Biochemist: The target is shikimate kinase from Mycobacteriales: MGAVGFAPLCVFVGLPGSGKTTAGKRLSRALQLPFLDTDQVIEEQYGKSCGEVFAELGESAFREIEEDVVAECLAHHEGILALGGGAVLSSRTRTLLAEVPVIFLDISAAEGIRRTADTSTRPVLAAKDPAEHYRQLRRIRRPYYQEVADLTIRPEHRKPLDVIDGICAFLGRARLTADVDDD

The starting minibinder is: MSISEKLRKVRAAAKKVFRERPPANMGPGSEELGLAINAAVLETRAGLEAGKSNEEIVEALREILKEALKDKSKEDLEDAVRRLREVVEA

Co-folded model of the target and the binder:
């Protein structure tokens, strides 16, 4: 595999609506590597959505679970990894991320608000004023995403294949399939 | 230290150097900065795999750092080189 053959080839970070899962799955197809999402790992461990886990246990307990899941994935997942949007709030997680290629998908607040308007999958986005809440979330978290990133991509207004080709160039890898962007 | 572990440490060190002394035209997380970080890692890998001496590897890294930090003082450049040298030689 790549230079980090026993750890993820790369890690995606970014706010809800940034397209981490979509870009990660496209890259997974392009490079024929497995894709994993830490929110999905938590959901499988608890048998319920991350929003439900967060609501039942509270933020502090959820962040501790998330830290452990992230550390485990970073140690063992040999593919493409995407982190839940709040994972970078942990200083332990940010220290671990210093050693792996991290890709920040940085969308504008306007685009993120637009992309999340039709979904209330997260309790944090179900606030009284969702647009203002999203802007606050972005203001608080964006410095952390910037801190950990090796590469920042602004995906709005870019074709999916161009984004994937840019990531592949950054990683020093060639696409193994041409048919990754049929969306 | 395995080559893989050394490369991870070079990445972490390069990220820290550029975060503490941001190049004028390479903000944190920029595409240009990401390419500079990755160039440092790939150059170290190439040198180690070719059997180059630590000094030869460090000199190649100096050229990358010189270009990336061209808006900074000679003292800043030498500190950056020292930090990467410590990892390469560890």
């Amino acid at each position: 595999m790549g230079a980090v053959g026993f750890a993820p080839l790369c890690v995606f970070v970014g706010l809800p609506g940034s397209g981490k899962t979509t870009a990660g799955k496209r890259l997974s197809r392009a490079l024929q590597l497995p894709f994993l999402d830490t929110d999905q790992v938590i959901e499988e461990q608890y048998g319920k959505s991350c929003g439900e886990v967060f609501a039942e246990l509270g933020e502090s307990a959820f962040r501790e679970i998330e830290e452990d899941v992230v550390a485990e994935c970073l140690a063992h997942h040999e593919g493409i990894l995407a982190l839940g949007g709040g994972a970078v709030l942990s200083s332990r997680t940010r220290t671990l991320l210093a050693e792996v290629p991290v890709i920040f998908l940085d969308i504008s607040a306007a685009e993120g608000i637009r992309r999340t308007a039709d979904t209330s999958t997260r309790p944090v986005l179900a606030a009284k004023d969702p647009a203002e809440h999203y802007r606050q979330l972005r203001r608080i978290r964006r410095p952390y995403y910037q801190e950990v990133a090796d590469l920042t991509i602004r995906p709005e207004h870019r074709k999916p294949l161009d984004v994937i080709d840019g990531i592949c160039a950054f990683l020093g890898r060639a696409r193994l399939t041409a048919d990754v962007d049929d969306d | 230290m395995s080559i893989s572990e050394k490369l991870r440490k070079v990445r972490a060190a390069a990220k820290k150097v550029f975060r503490e002394r941001p190049p004028a035209n390479m903000g944190p997380g920029s595409e240009e900065l990401g390419l500079a970080i990755n160039a440092a890692v790939l150059e170290t890998r190439a040198g180690l795999e070719a059997g180059k001496s630590n000094e030869e590897i460090v000199e190649a890294l100096r050229e990358i750092l010189k270009e990336a930090l061209k808006d900074k003082s000679k003292e800043d450049l030498e500190d950056a080189v020292r930090r990467l040298r410590e990892v390469v030689e560890a």

Structural biologist: All the structures and binding effects we discuss are computed predictions, not measurements.

Biochemist: What does Glu31→Ile/Leu35→Met do in the binder's second helix?

Structural biologist: Glu31 lies against target Leu151 and forms a salt bridge with target Arg158, while Leu35 grazes target Phe170. Predicted affinity rises, so both substitutions carry forward. Ile31 gives up the salt bridge but contacts target Leu151, Ala169 and Phe170, and Met35 brushes the latter two. Binder Gly34 loses a backbone hydrogen bond to target Asp150. Covering this hydrophobic patch probably outweighs the lost polar contacts, though neither substitution can take sole credit.

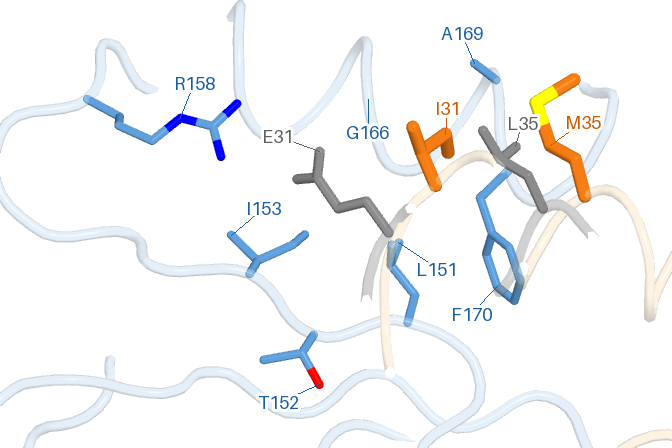
Glu31→Ile/Leu35→Met near target Leu151, Arg158, Ala169 and Phe170, with old side chains gray, new ones orange and target residues blue. The close-ups each come from a single predicted structure, whose polar contacts are dashed; only those that persist from model to model count as bonds in the text.

Biochemist: What about Gly34→Asp/Asn38→Val in the same helix?

Structural biologist: Gly34 lightly touches target Asp150 and Phe170, and Asn38 rests on that phenylalanine, hydrogen bonding to its backbone. Predicted binding is far weaker than for the best design so far. No reliable bound arrangement emerges, but valine cannot make that side-chain bond, and aspartate may be repelled by target Asp150.

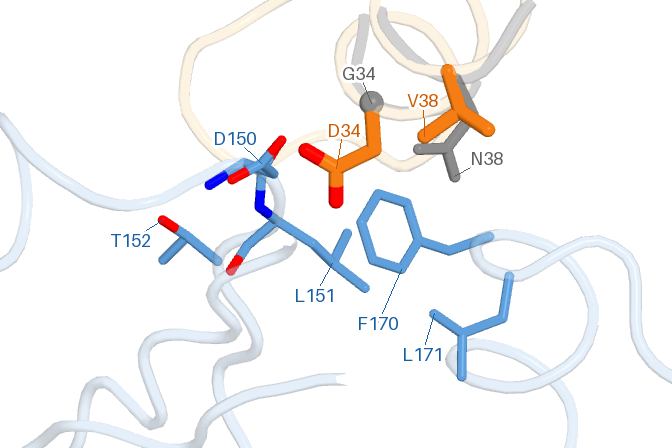
Gly34→Asp/Asn38→Val overlaid on the earlier design's pose, near target Asp150, Leu151 and Phe170.

Biochemist: And Lys15→Arg/Asn38→Glu?

Structural biologist: Lys15, in the binder's first helix, pairs with target Asp150 and hydrogen bonds to the target backbone at Leu97, Ala98, Val100 and Val148. Asn38 bonds to target Phe170. Predicted affinity falls sharply, leaving the binder's placement uncertain. Arginine's broad tip may not fit a ring of carbonyls that suits lysine, and glutamate cannot donate a hydrogen bond as asparagine does. Either could be responsible.

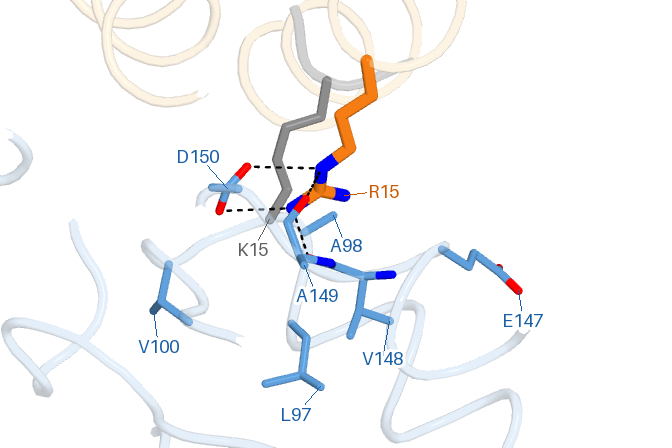
Lys15→Arg among target Leu97, Ala98, Val100, Val148 and Asp150.

Biochemist: How does Arg19→Lys/Asn38→Gln fare?

Structural biologist: Arg19, in the first helix, just reaches target Glu147, while Asn38 has its bond to target Phe170. This variant is predicted to bind more weakly. Lys19 keeps the light contact, and Gln38 still rests on the phenylalanine but loses the hydrogen bond. The extra methylene plausibly pushes the amide out of position, although the lysine may contribute.

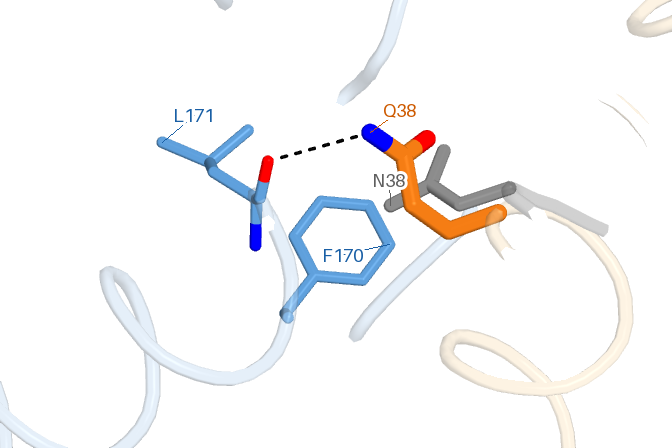
Asn38→Gln beside target Phe170 and Leu171.

Biochemist: What happens with Arg8→Lys/Arg19→Val in the first helix?

Structural biologist: Arg8 forms a salt bridge with target Glu99 and bonds to the backbone of target Val4; Arg19 skims target Glu147. Predicted binding is much weaker, with no dependable model of the complex. Lysine may be unable to bridge both of Arg8's partners, and valine tends to destabilize helices.

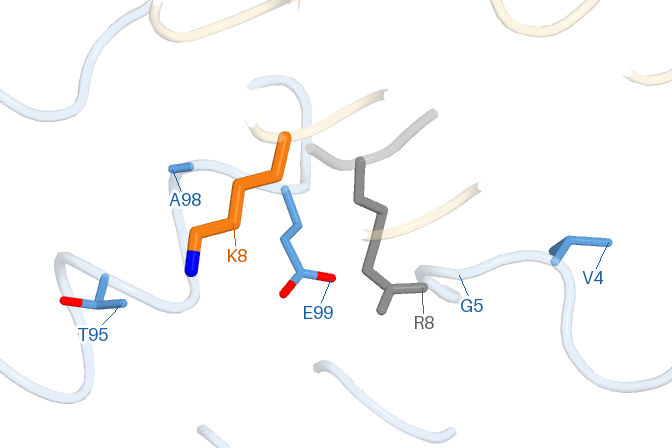
Arg8→Lys near target Val4, Gly5 and Glu99.

Biochemist: And Ser30→Asn/Met35→Tyr?

Structural biologist: Ser30, in the loop before the second helix, brushes target Asp150 and Leu151, and Met35 brushes target Ala169 and Phe170. Predicted affinity falls steeply. The new contacts are uncertain, and such light original ones explain little. Tyrosine might be too bulky, or asparagine might reshape the loop.

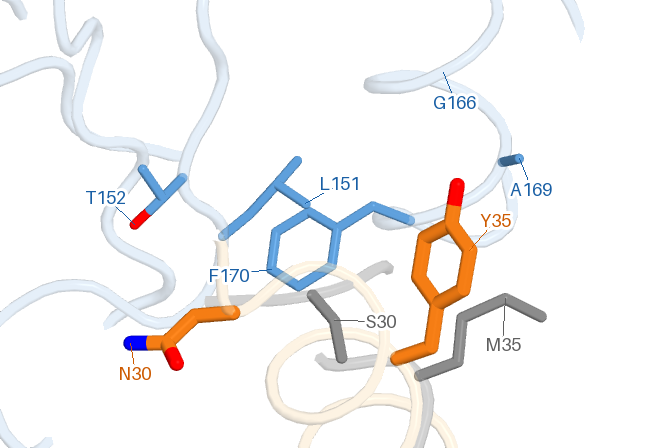
Ser30→Asn/Met35→Tyr near target Leu151, Ala169 and Phe170.

Biochemist: What does Asn25→Glu do alone?

Structural biologist: Asn25 sits in a binder loop without any persistent target contact. The variant is predicted to bind far more weakly and cannot be placed reliably. Contacts do not explain this, though the loop's shape might depend on asparagine.

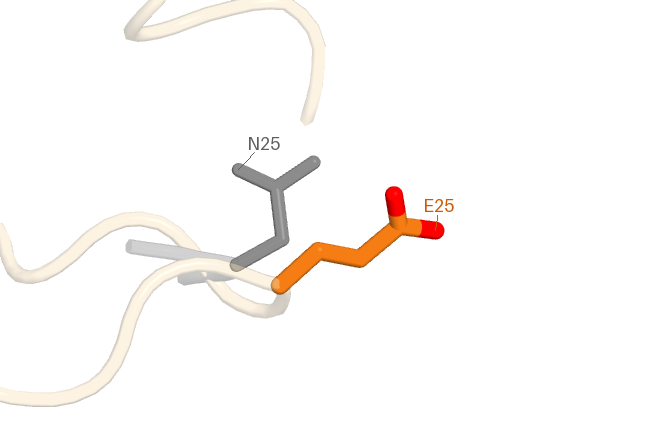
Asn25→Glu, with no target residue close enough to be drawn.

Biochemist: What about Ile31→Leu/Gly34→Tyr?

Structural biologist: Ile31 covers target Leu151, Ala169 and Phe170, and Gly34 lies just within reach of target Asp150 and Phe170. Predicted binding is far weaker. Without a trustworthy pose, I can only infer that tyrosine's ring crowds the target or that leucine's different branching fits the patch poorly.

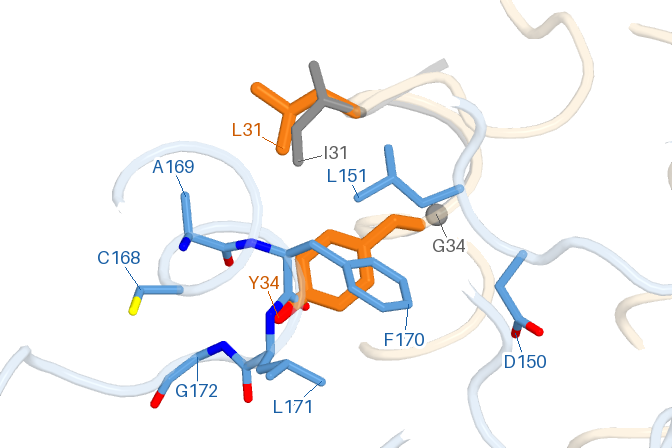
Ile31→Leu/Gly34→Tyr overlaid on the earlier design's pose, near target Asp150, Leu151, Ala169 and Phe170.

Biochemist: And Gly34→Gln/Met35→Tyr?

Structural biologist: Both original residues make glancing contact around target Phe170. There is a large fall in predicted affinity, and the binding geometry is unresolved. Two enlarged neighbors could hold the second helix away from the target, but their effects cannot be separated.

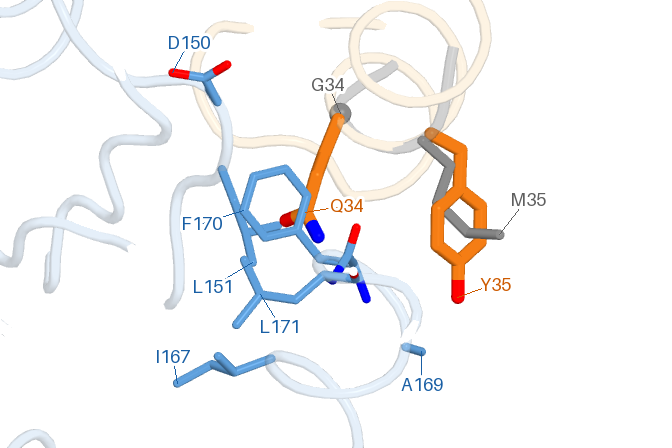
Gly34→Gln/Met35→Tyr overlaid on the earlier design's pose, near target Asp150, Ala169 and Phe170.

Biochemist: How does the binder's loop take Gly29→Tyr?

Structural biologist: Gly29 makes a backbone-to-backbone hydrogen bond with Thr152, in a target strand. Predicted binding is weaker. Tyr29 leans on that threonine without the bond, and the binder shifts. Binder Ser4 gains a hydrogen bond to target Glu99, and binder Arg8 meets target Thr95 and Ala98. However, binder Lys9 loses its salt bridge to target Glu99, and binder Arg11 leaves target Glu99 and Pro101. Glycine probably lets the two backbones approach closely.

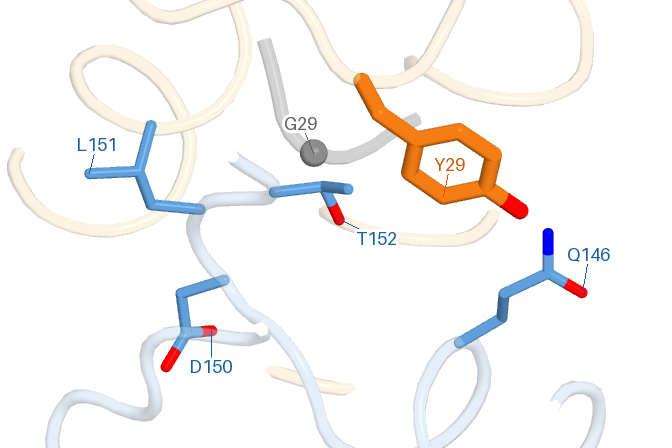
Gly29→Tyr near target Asp150, Leu151 and Thr152.

Biochemist: What comes of Ser4→Thr/Lys74→Glu?

Structural biologist: Ser4, in the first helix, hydrogen bonds to the backbone of target Gly5, while Lys74, in the fourth, has no lasting target contact. The variant is predicted to bind more tightly and becomes the best design so far. Thr4 only grazes that glycine, Glu74 makes no stable contact, and binder Arg8 loses its salt bridge with target Glu99. These contacts do not account for the gain.

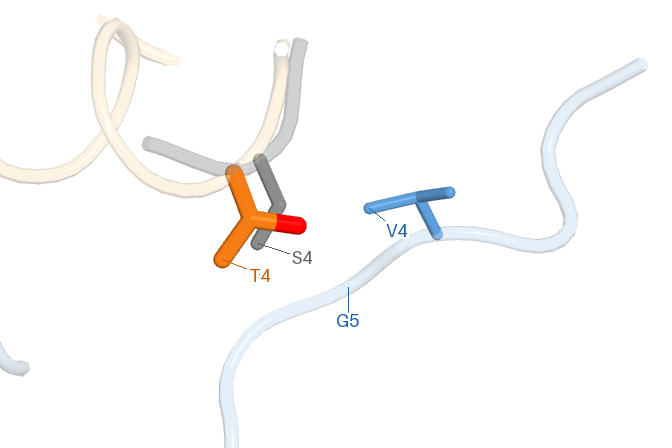
Ser4→Thr beside target Val4 and Gly5.

Biochemist: And Ile37→Met in the second helix?

Structural biologist: Ile37 has marginal contact with target Asp150. Predicted affinity falls. Methionine presses more fully against that aspartate, but binder Arg11 loses its salt bridge to it, and binder Lys15 loses its bond to the backbone of target Val148. The longer side chain seems to disturb a polar network worth more than the added packing.

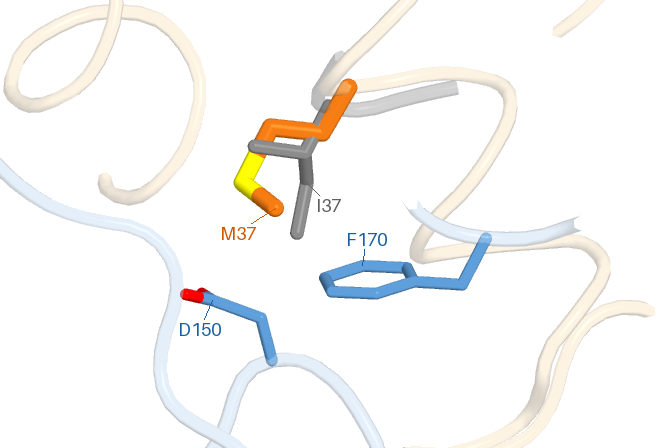
Ile37→Met near target Asp150 and Phe170.

Biochemist: What about Thr4→Ser/Arg19→Lys?

Structural biologist: Thr4 and Arg19 lightly touch target Gly5 and Glu147, respectively. This pair is predicted to bind more weakly. Ser4 holds no consistent contact, Lys19 still skims the glutamate, and binder Ile31 loses contact with target Phe170. Both variants carrying Lys19 fare worse, which may indicate a preference for arginine, but neither isolates it.

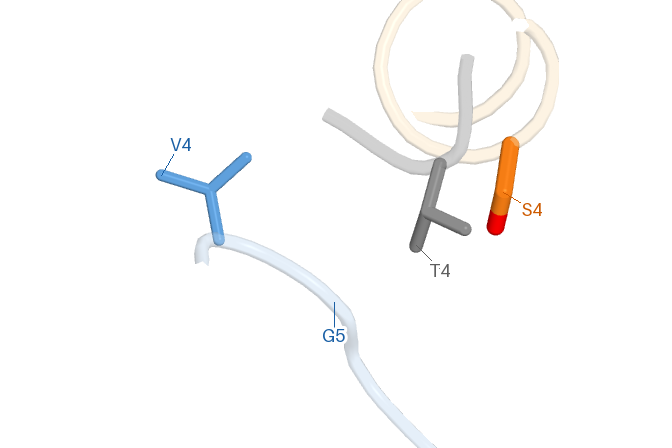
Thr4→Ser beside target Val4 and Gly5.

Biochemist: And Thr4→Ile/Arg19→Gly at those same positions?

Structural biologist: The starting contacts are again the faint ones with target Gly5 and Glu147. Predicted binding is much weaker, and no convincing pose emerges. Glycine may loosen the first helix, or isoleucine may suit a polar position poorly.

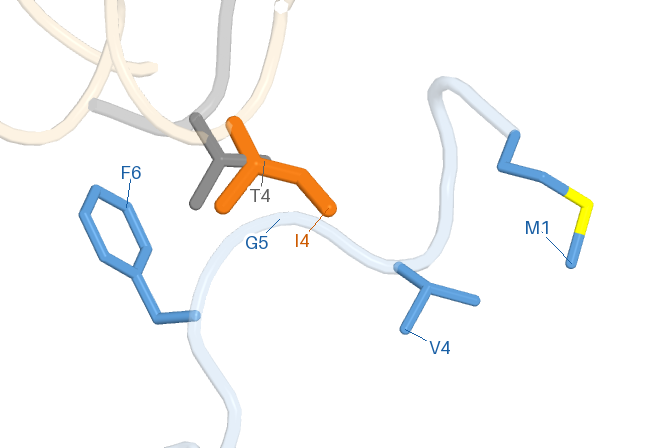
Thr4→Ile near target Met1, Val4, Gly5 and Phe6.

Biochemist: What does Gly34→Ala do?

Structural biologist: Gly34 offers only slight contact with target Asp150 and Phe170. Predicted affinity rises, and the substitution is kept. Alanine nestles against target Asp150, Leu151 and Phe170. Its methyl group likely fills a small gap while stabilizing the helix. Aspartate, tyrosine and glutamine may overfill that gap, though each comes with a second substitution.

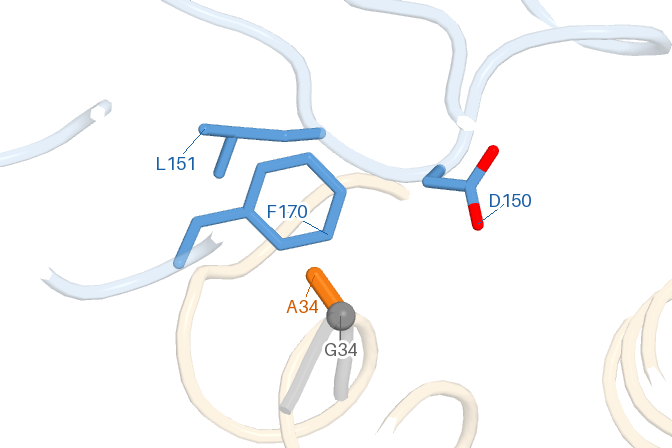
Gly34→Ala beside target Asp150, Leu151 and Phe170.

Biochemist: How about Glu5→Arg/Arg11→Gln in the first helix?

Structural biologist: Glu5 has no regular partner on the target, whereas Arg11 lies along target Glu99, Val100 and Pro101 and pairs with target Asp150. Predicted affinity falls greatly, with no reliable placement. Neutral glutamine cannot keep the salt bridge, a plausible cause, though the charge reversal at binder position 5 may also matter.

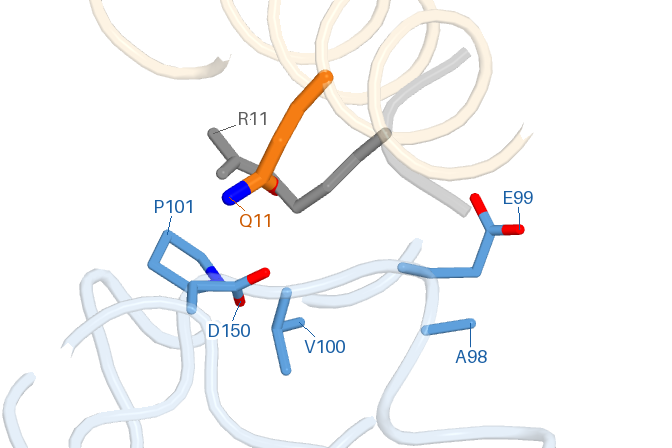
Arg11→Gln near target Glu99, Val100, Pro101 and Asp150.

Biochemist: Which design is best overall?

Structural biologist: The one carrying Ser4→Thr/Glu31→Ile/Gly34→Ala/Leu35→Met/Lys74→Glu. It is predicted to bind far more tightly than the start, with a confidently modelled interface.

Its sequence is: MSITEKLRKVRAAAKKVFRERPPANMGPGSIELAMAINAAVLETRAGLEAGKSNEEIVEALREILKEALKDKSEEDLEDAVRRLREVVEA

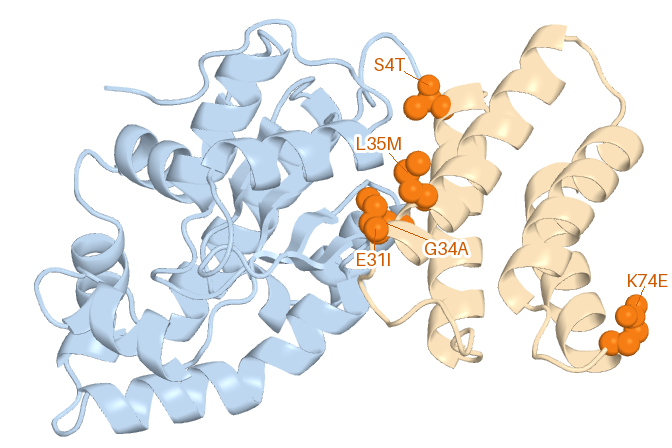
The whole final complex, with the target pale blue, the binder pale orange and side chains that differ from the start as orange spheres.

Biochemist: What does this target want from a binder?

Structural biologist: The predictions favor a positively charged first helix. Binder Arg11 and Lys15 pair with target Asp150, and binder Lys9 with target Glu99. Binder Arg8 and Lys15 also donate hydrogen bonds to the target backbone, while binder Arg19 rests against target Glu147.

On the second helix, they favor hydrophobic side chains against target Leu151 and Phe170: isoleucine at 31, introduced together with methionine at 35, and a small alanine at 34. Hydrogen bonds flank that patch, from binder Gly29 to the backbone of target Thr152 and from binder Asn38 to that of target Phe170.

They disfavor tyrosine at binder position 29, methionine at 37 and glutamate at 25. Less certainly, because the evidence comes from paired substitutions, they argue against large side chains at 34, tyrosine at 35, and replacing the binder's Arg8, Arg11, Lys15, Arg19 or Asn38.